# Exploring a nanobody's interface with a YdhG-like protein

The target is the YdhG-like domain-containing protein from Lewinella sp. 4G2.

Target sequence: MLMLDQDQVLDEFYQRLPENQQVIALVLRELIHETLPEVKEKISWGSPFFNGKRNICYLWVPSKKNPNNAGELGICFNYAPDIEHGGYLDMADRTRYGCHYFNSAEEIDVEALRDILLKAWAR

Starting nanobody, numbered sequentially along the chain: QVQLQESGGGLVQAGGSLRLSCAVSGITSSLRLTYWYRQAPGKQRELVAIISSSGLITYADSAKGRFTISRDNTKNTVYLQMDNLKPEDTAVYYCNAFVNLRFYWGQGTQVTVSS

In silico complex, binder last:
Amino acid sequence: MLMLDQDQVLDEFYQRLPENQQVIALVLRELIHETLPEVKEKISWGSPFFNGKRNICYLWVPSKKNPNNAGELGICFNYAPDIEHGGYLDMADRTRYGCHYFNSAEEIDVEALRDILLKAWAR
Amino acid sequence: QVQLQESGGGLVQAGGSLRLSCAVSGITSSLRLTYWYRQAPGKQRELVAIISSSGLITYADSAKGRFTISRDNTKNTVYLQMDNLKPEDTAVYYCNAFVNLRFYWGQGTQVTVSS
């Protein structure tokens, strides 16, 4: 039985994304790794999860069947209520994960996300 | 100060080829995420090709099989080889980079494909 390399599985996730989503995802991926050089990335539940001692955040493609689709691609942070994020993350009906969705890479507030990533890492 | 300069555009007949270059200056690290967009008169800007920091490459449907993106980190330069050009490829082509946690854009280079 062949075991897939996580690098291969990650490449497949990013490469299969529609163009606009892929640009957003690759910018977020670059930002996460640049901000958190020790973070480990792996596919969980069909999406890239970025982990320290526990999950820090993950990327999410919203379902087209969900009428509450907030954008093309999102980033969701574990234990968002414990992070001072100034309202940048939306809990919706979740208790642990707070998300922000983007329609384009230009919408990414790099400084806000860098700050949230550092705070999430430090907890 | 980071600057992107595109070159290699021009006038070419349908079926011809052009090679665009994007020289990046003012960076202290190697190129990472870079990509090409294009914008035709009266149209929205559209993605053409991406090359990620790990070397992962993706093309827009309109570019697949005809265009090739590449990167030379010794020269901090990104290329777009465009083959079998069509009149609908006529546009201003822009290179873009996400470097040092910031977006940078070139001024663009005109590509005109005559029928």

All structures and binding outcomes here are computed estimates, plausible but not measured.

## Candidate 1

What does aspartate in place of Ser54 do in the nanobody's CDR2?

Result: Predicted binding is essentially unchanged. Serine only grazes the target's Arg29. Aspartate forms a salt bridge with it but also sits near the target's negative Asp11, so attraction and repulsion may cancel. The starting design remains the reference, the best design so far.

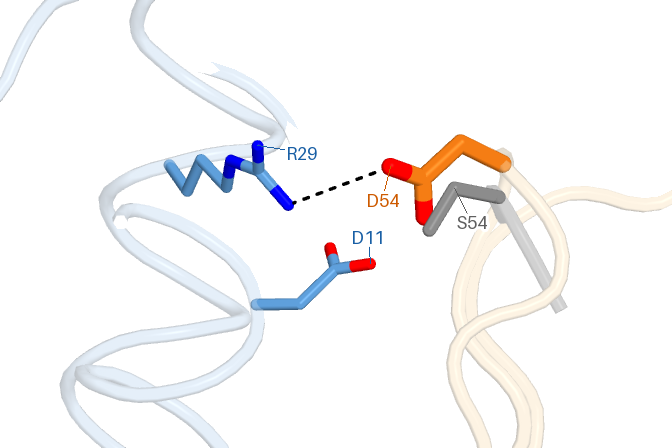
Aspartate in place of Ser54 near Asp11 and Arg29, with the old side chain gray, the new one orange and target residues blue. Here and below, any dashes link polar atoms that lie close in one sampled model; the text goes by what most predictions agree on, which may be fewer bonds.

## Candidate 2

How does lysine in place of Phe98 fare in CDR3?

Result: The candidate is predicted to bind far worse. Phenylalanine rests against the target's Val27, Glu30 and Val110, whereas the lysine version cannot be placed reliably. A charged group probably suits this partly hydrophobic patch poorly, despite the nearby glutamate.

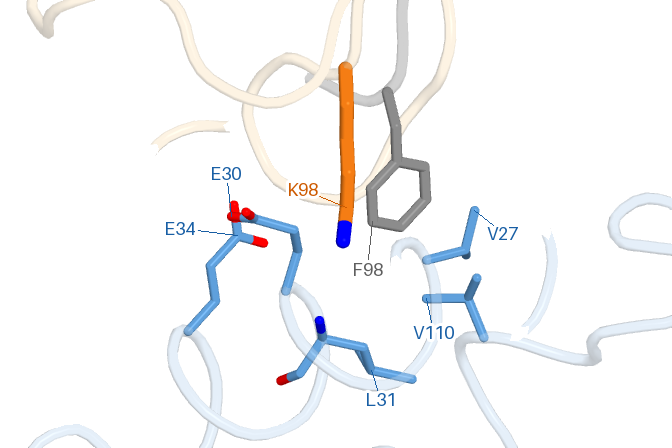
Lysine in place of Phe98, with the target's Val27, Glu30 and Val110.

## Candidate 3

What follows from histidine in place of Leu101 in CDR3?

Result: Predicted affinity stays about level. Leucine lies against the target's Leu31, Glu34 and Arg114. Histidine keeps Arg114, exchanges Leu31 for Val110 and makes a backbone hydrogen bond to Glu34, as does the nanobody's Asn100. The gains and losses seem to balance.

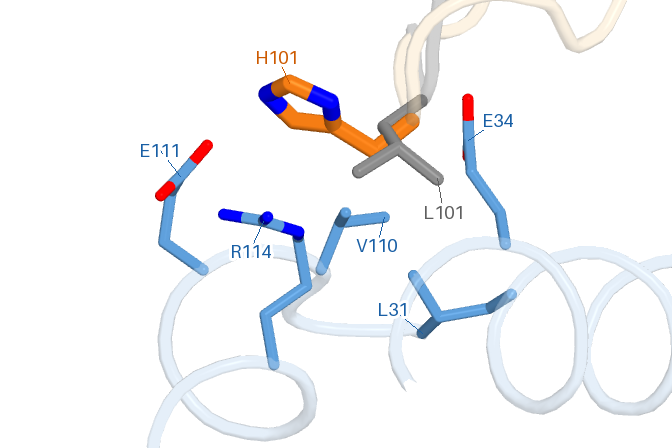
Histidine in place of Leu101, with the target's Leu31, Glu34, Val110 and Arg114.

## Candidate 4

What happens with glycine in place of Ser52 in CDR2?

Result: Predicted binding hardly moves. Serine touches the target's Leu26, while glycine only brushes Glu30. The nanobody's Thr58 gains contact with the target's Gln15, and its Arg32 loses packing against Glu30. The serine side chain appears dispensable.

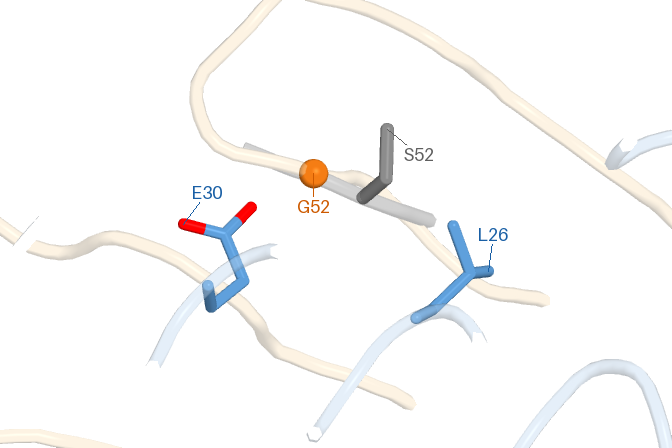
Glycine in place of Ser52, with the target's Leu26 and Glu30.

## Candidate 5

What comes of asparagine in place of Ile50 in CDR2, together with isoleucine in place of Leu101?

Result: Predicted affinity is much lower. Ile50 normally covers the target's Gln22 and Leu26, and Leu101 meets Leu31, Glu34 and Arg114, but this candidate has no dependable binding position. This pairing alone cannot show which change is responsible.

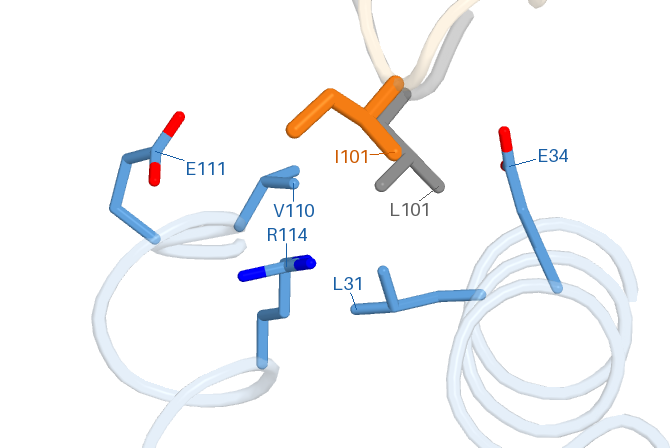
Isoleucine in place of Leu101, with the target's Leu31, Glu34 and Arg114.

## Candidate 6

How does lysine in place of Arg32 in CDR1 compare?

Result: It is predicted to bind about as well as the reference. Arginine forms a salt bridge with the target's Glu30. Lysine still touches Glu30 but bridges to Glu34 instead, suggesting that either positive side chain can serve this acidic stretch.

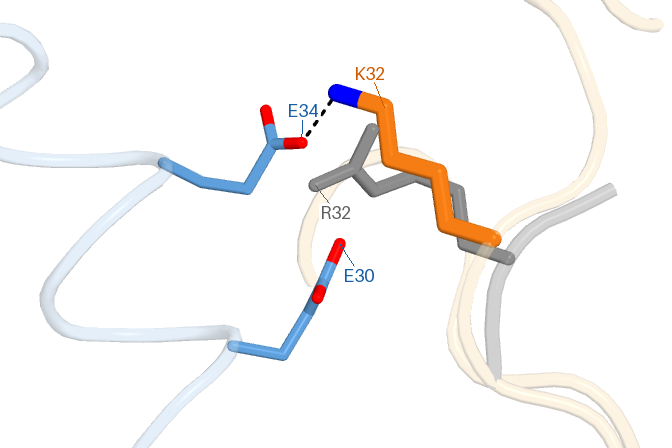
Lysine in place of Arg32, with the target's Glu30 and Glu34.

## Candidate 7

What does isoleucine in place of Leu101 do alone?

Result: Predicted binding is unchanged. Isoleucine keeps leucine's contacts with the target's Leu31, Glu34 and Arg114, and a new salt bridge from the nanobody's Arg102 to the target's Glu111 brings no evident benefit. This points to Asn50 as the problem in candidate 5, perhaps because it puts a polar amide against the target's Leu26.

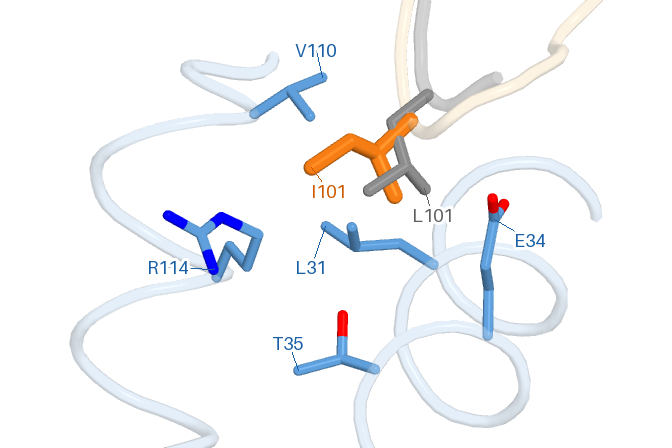
Isoleucine in place of Leu101, with the target's Leu31, Glu34 and Arg114.

## Candidate 8

What is the effect of tyrosine in place of Ile50?

Result: Predicted binding is sharply reduced. Isoleucine fits against the target's Gln22 and Leu26, but with tyrosine the complex becomes uncertain. Taken with the asparagine result, this suggests that the site needs a nonpolar side chain of moderate size.

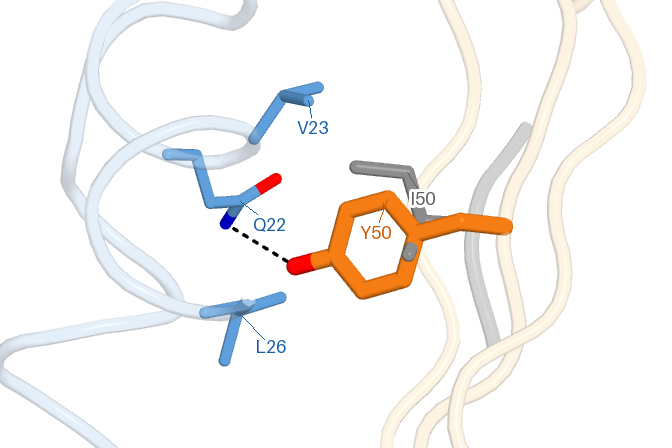
Tyrosine in place of Ile50, with the target's Gln22, Val23 and Leu26.

## Candidate 9

How does tyrosine in place of Phe98 fare?

Result: This candidate is predicted to bind better and becomes the reference. The ring stays against the target's Val27 and Glu30 but leaves Val110, which the nanobody's Leu101 picks up while releasing Leu31. The nanobody's Leu47 gains a backbone hydrogen bond to the target's Glu19, and its Thr58 reaches Gln15. Unlike lysine, tyrosine retains the aromatic ring, and the benefit may come from these wider adjustments.

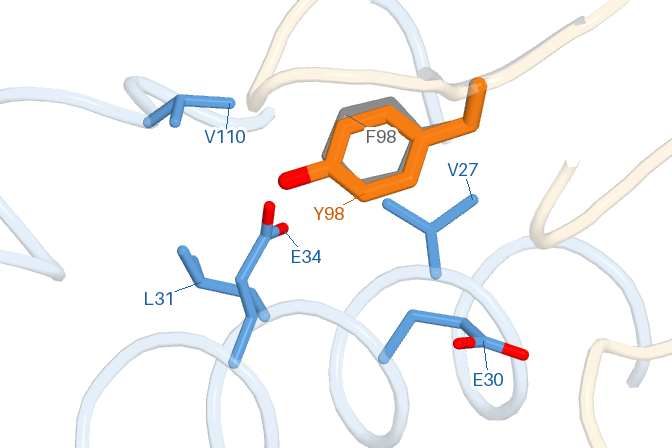
Tyrosine in place of Phe98, with the target's Val27, Glu30 and Val110.

## Candidate 10

What happens with phenylalanine in place of Leu101?

Result: Predicted affinity is higher, and the change is carried forward. Phenylalanine keeps leucine's contacts with the target's Glu34, Val110 and Arg114 and adds Leu31 and Thr35, although the nanobody's Phe103 loses touch with the target's Ala105. A large nonpolar ring probably fills this site more fully than leucine, isoleucine or the smaller, polar histidine.

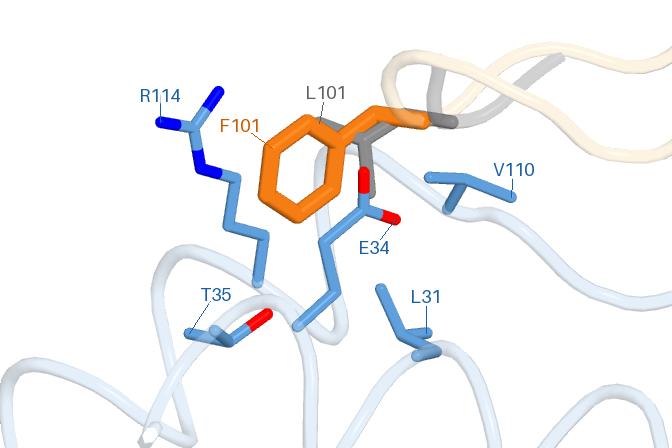
Phenylalanine in place of Leu101, with the target's Leu31, Glu34, Thr35, Val110 and Arg114.

## Candidate 11

What does leucine in place of Phe103 do in CDR3?

Result: Predicted binding is improved, making this the new reference. Phenylalanine touches the target's Val27 and Val110, while leucine touches Val27 and Ala105. A smaller side chain that is still hydrophobic may fit more easily alongside the nanobody's Tyr98 and Phe101.

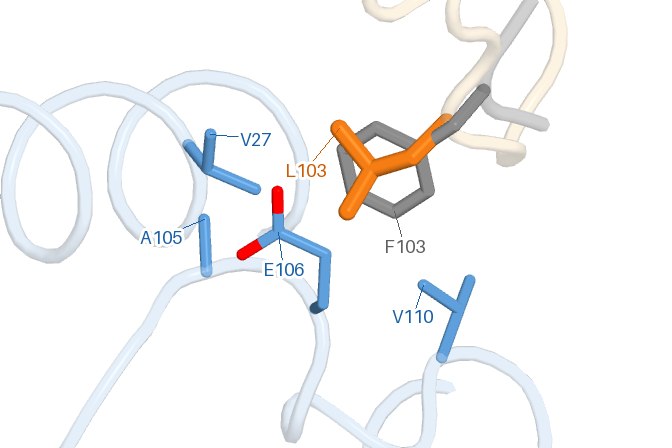
Leucine in place of Phe103, with the target's Val27, Ala105 and Val110.

## Candidate 12

What follows from alanine in place of Ile57 in CDR2?

Result: The candidate is predicted to bind much worse. Ile57 makes a backbone hydrogen bond to the target's Gln15, which alanine only skims. Since alanine has the same backbone groups, the contacts do not fully explain the loss. The branched side chain may hold the backbone in position.

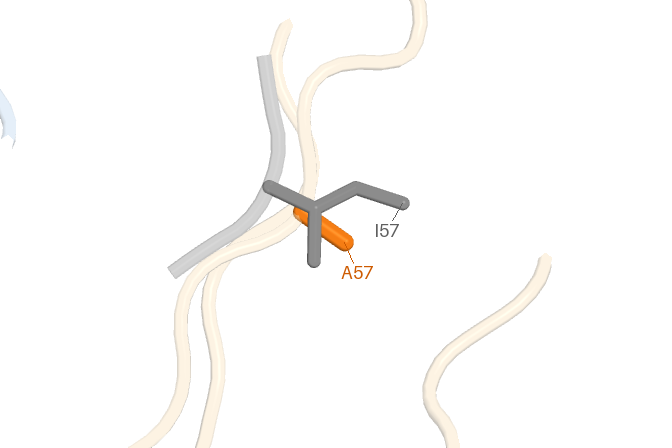
Alanine in place of Ile57, with no target residue near enough to draw.

## Candidate 13

How does glutamine in place of Leu33 in CDR1 fare alongside arginine in place of Ser52?

Result: Predicted affinity is far lower, and no reliable arrangement of the complex emerges. In the reference, Leu33 covers the target's Leu26, Val27 and Glu30, while Ser52 just grazes Glu30. Glutamine may spoil the hydrophobic contact, or arginine may crowd the interface, but the two effects cannot be separated.

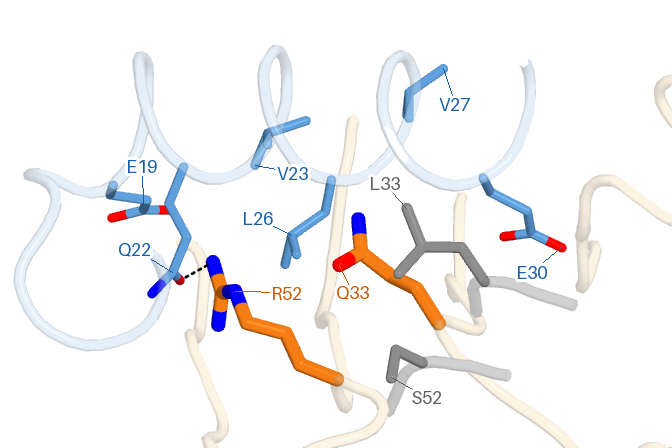
Glutamine in place of Leu33 and arginine in place of Ser52, with the target's Leu26, Val27 and Glu30.

## Candidate 14

What is the effect of glycine in place of Leu103?

Result: Predicted binding is greatly reduced. Leucine meets the target's Val27 and Ala105, whereas glycine holds no lasting contact. Elsewhere, the nanobody's Arg32 moves its salt bridge from the target's Glu30 to Glu34, and its Leu33 slips from Val27 to Val23. Some hydrophobic bulk at position 103 seems necessary to keep the interface seated.

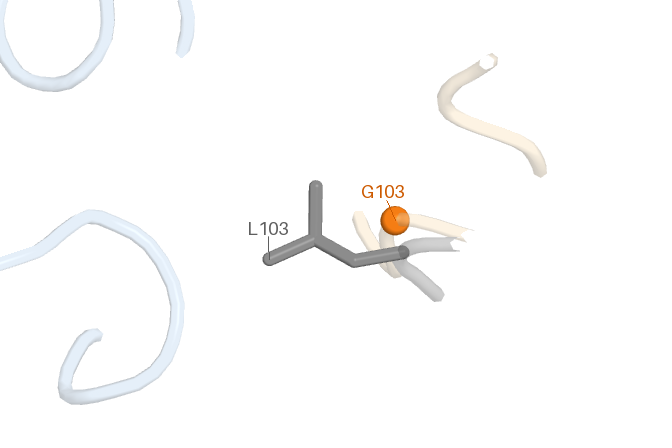
Glycine in place of Leu103, with the old nanobody overlaid on the new pose and no target residue near enough to draw.

## Candidate 15

What comes of tryptophan in place of Tyr35 in CDR1, together with alanine in place of Asn100 in CDR3?

Result: The pair is predicted to bind better, and both changes join the reference. Tyrosine touches the target's Val23, and tryptophan extends to Val27 as well. Alanine, like asparagine, only brushes the target's Glu34, while the nanobody's Leu103 loses contact with the target's Ala105. Broader hydrophobic coverage is a plausible cause, but neither change is tested alone.

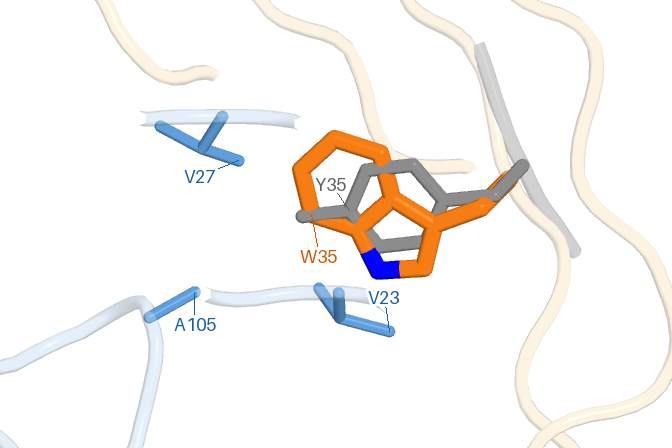
Tryptophan in place of Tyr35, with the target's Val23, Val27 and Ala105.

## Candidate 16

What does proline in place of Ala100 do?

Result: Predicted affinity is lower, so alanine stays. Proline presses more closely against the target's Glu34, but the nanobody's Phe101 loses its backbone hydrogen bond to that residue. The rigid proline ring may bend the loop away from that bond.

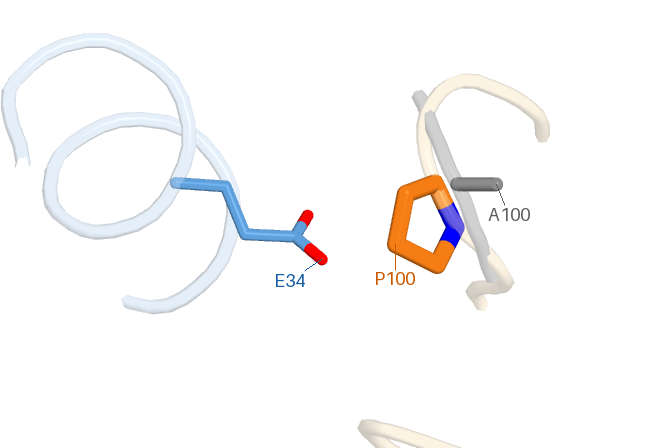
Proline in place of Ala100, with the target's Glu34.

## The best design

Candidate 15 is the best overall and is predicted to bind far better than the start, with a confidently modelled interface. It carries tryptophan in place of Tyr35, tyrosine in place of Phe98, alanine in place of Asn100, phenylalanine in place of Leu101 and leucine in place of Phe103.

Final sequence: QVQLQESGGGLVQAGGSLRLSCAVSGITSSLRLTWWYRQAPGKQRELVAIISSSGLITYADSAKGRFTISRDNTKNTVYLQMDNLKPEDTAVYYCNAYVAFRLYWGQGTQVTVSS

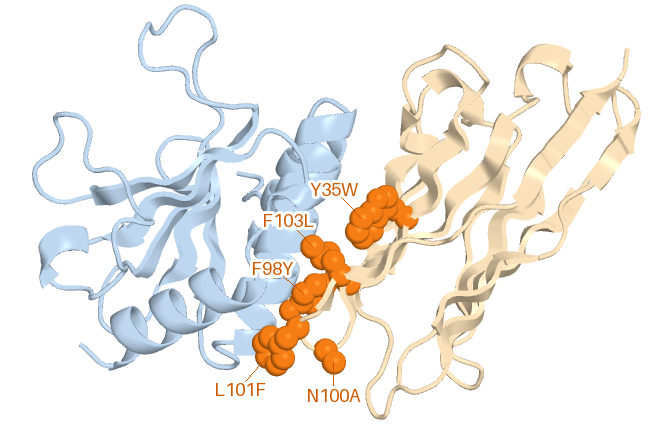
The final complex, with the target pale blue, the nanobody pale orange and the changed side chains as orange spheres.

## What this target wants from a binder

The predictions favor hydrophobic coverage of the target's helical Val23, Leu26, Val27 and Leu31. The nanobody supplies it through Leu33, Trp35, Ile50 and Leu103, with aromatic rings at 98 and 101. In the final model, Tyr98 lies along the target's Glu30, Leu31 and Glu34 and hydrogen-bonds to Glu34, while Phe101 spans Leu31, Glu34, Thr35 and Arg114.

Polar contacts surround this patch. The nanobody's Arg32 and Ser53 engage the target's Glu30, its framework Arg45 pairs with Glu106, and its Thr58 bonds to Gln22. Backbone hydrogen bonds link the nanobody's Leu47, Ile57 and Phe101 to the target's Glu19, Gln15 and Glu34, respectively. The extra salt bridges tried bring no predicted gain.

In the nanobody, the predictions argue against lysine at 98, tyrosine and probably asparagine at 50, alanine at 57, proline at 100, glycine at 103, and glutamine at 33 combined with arginine at 52.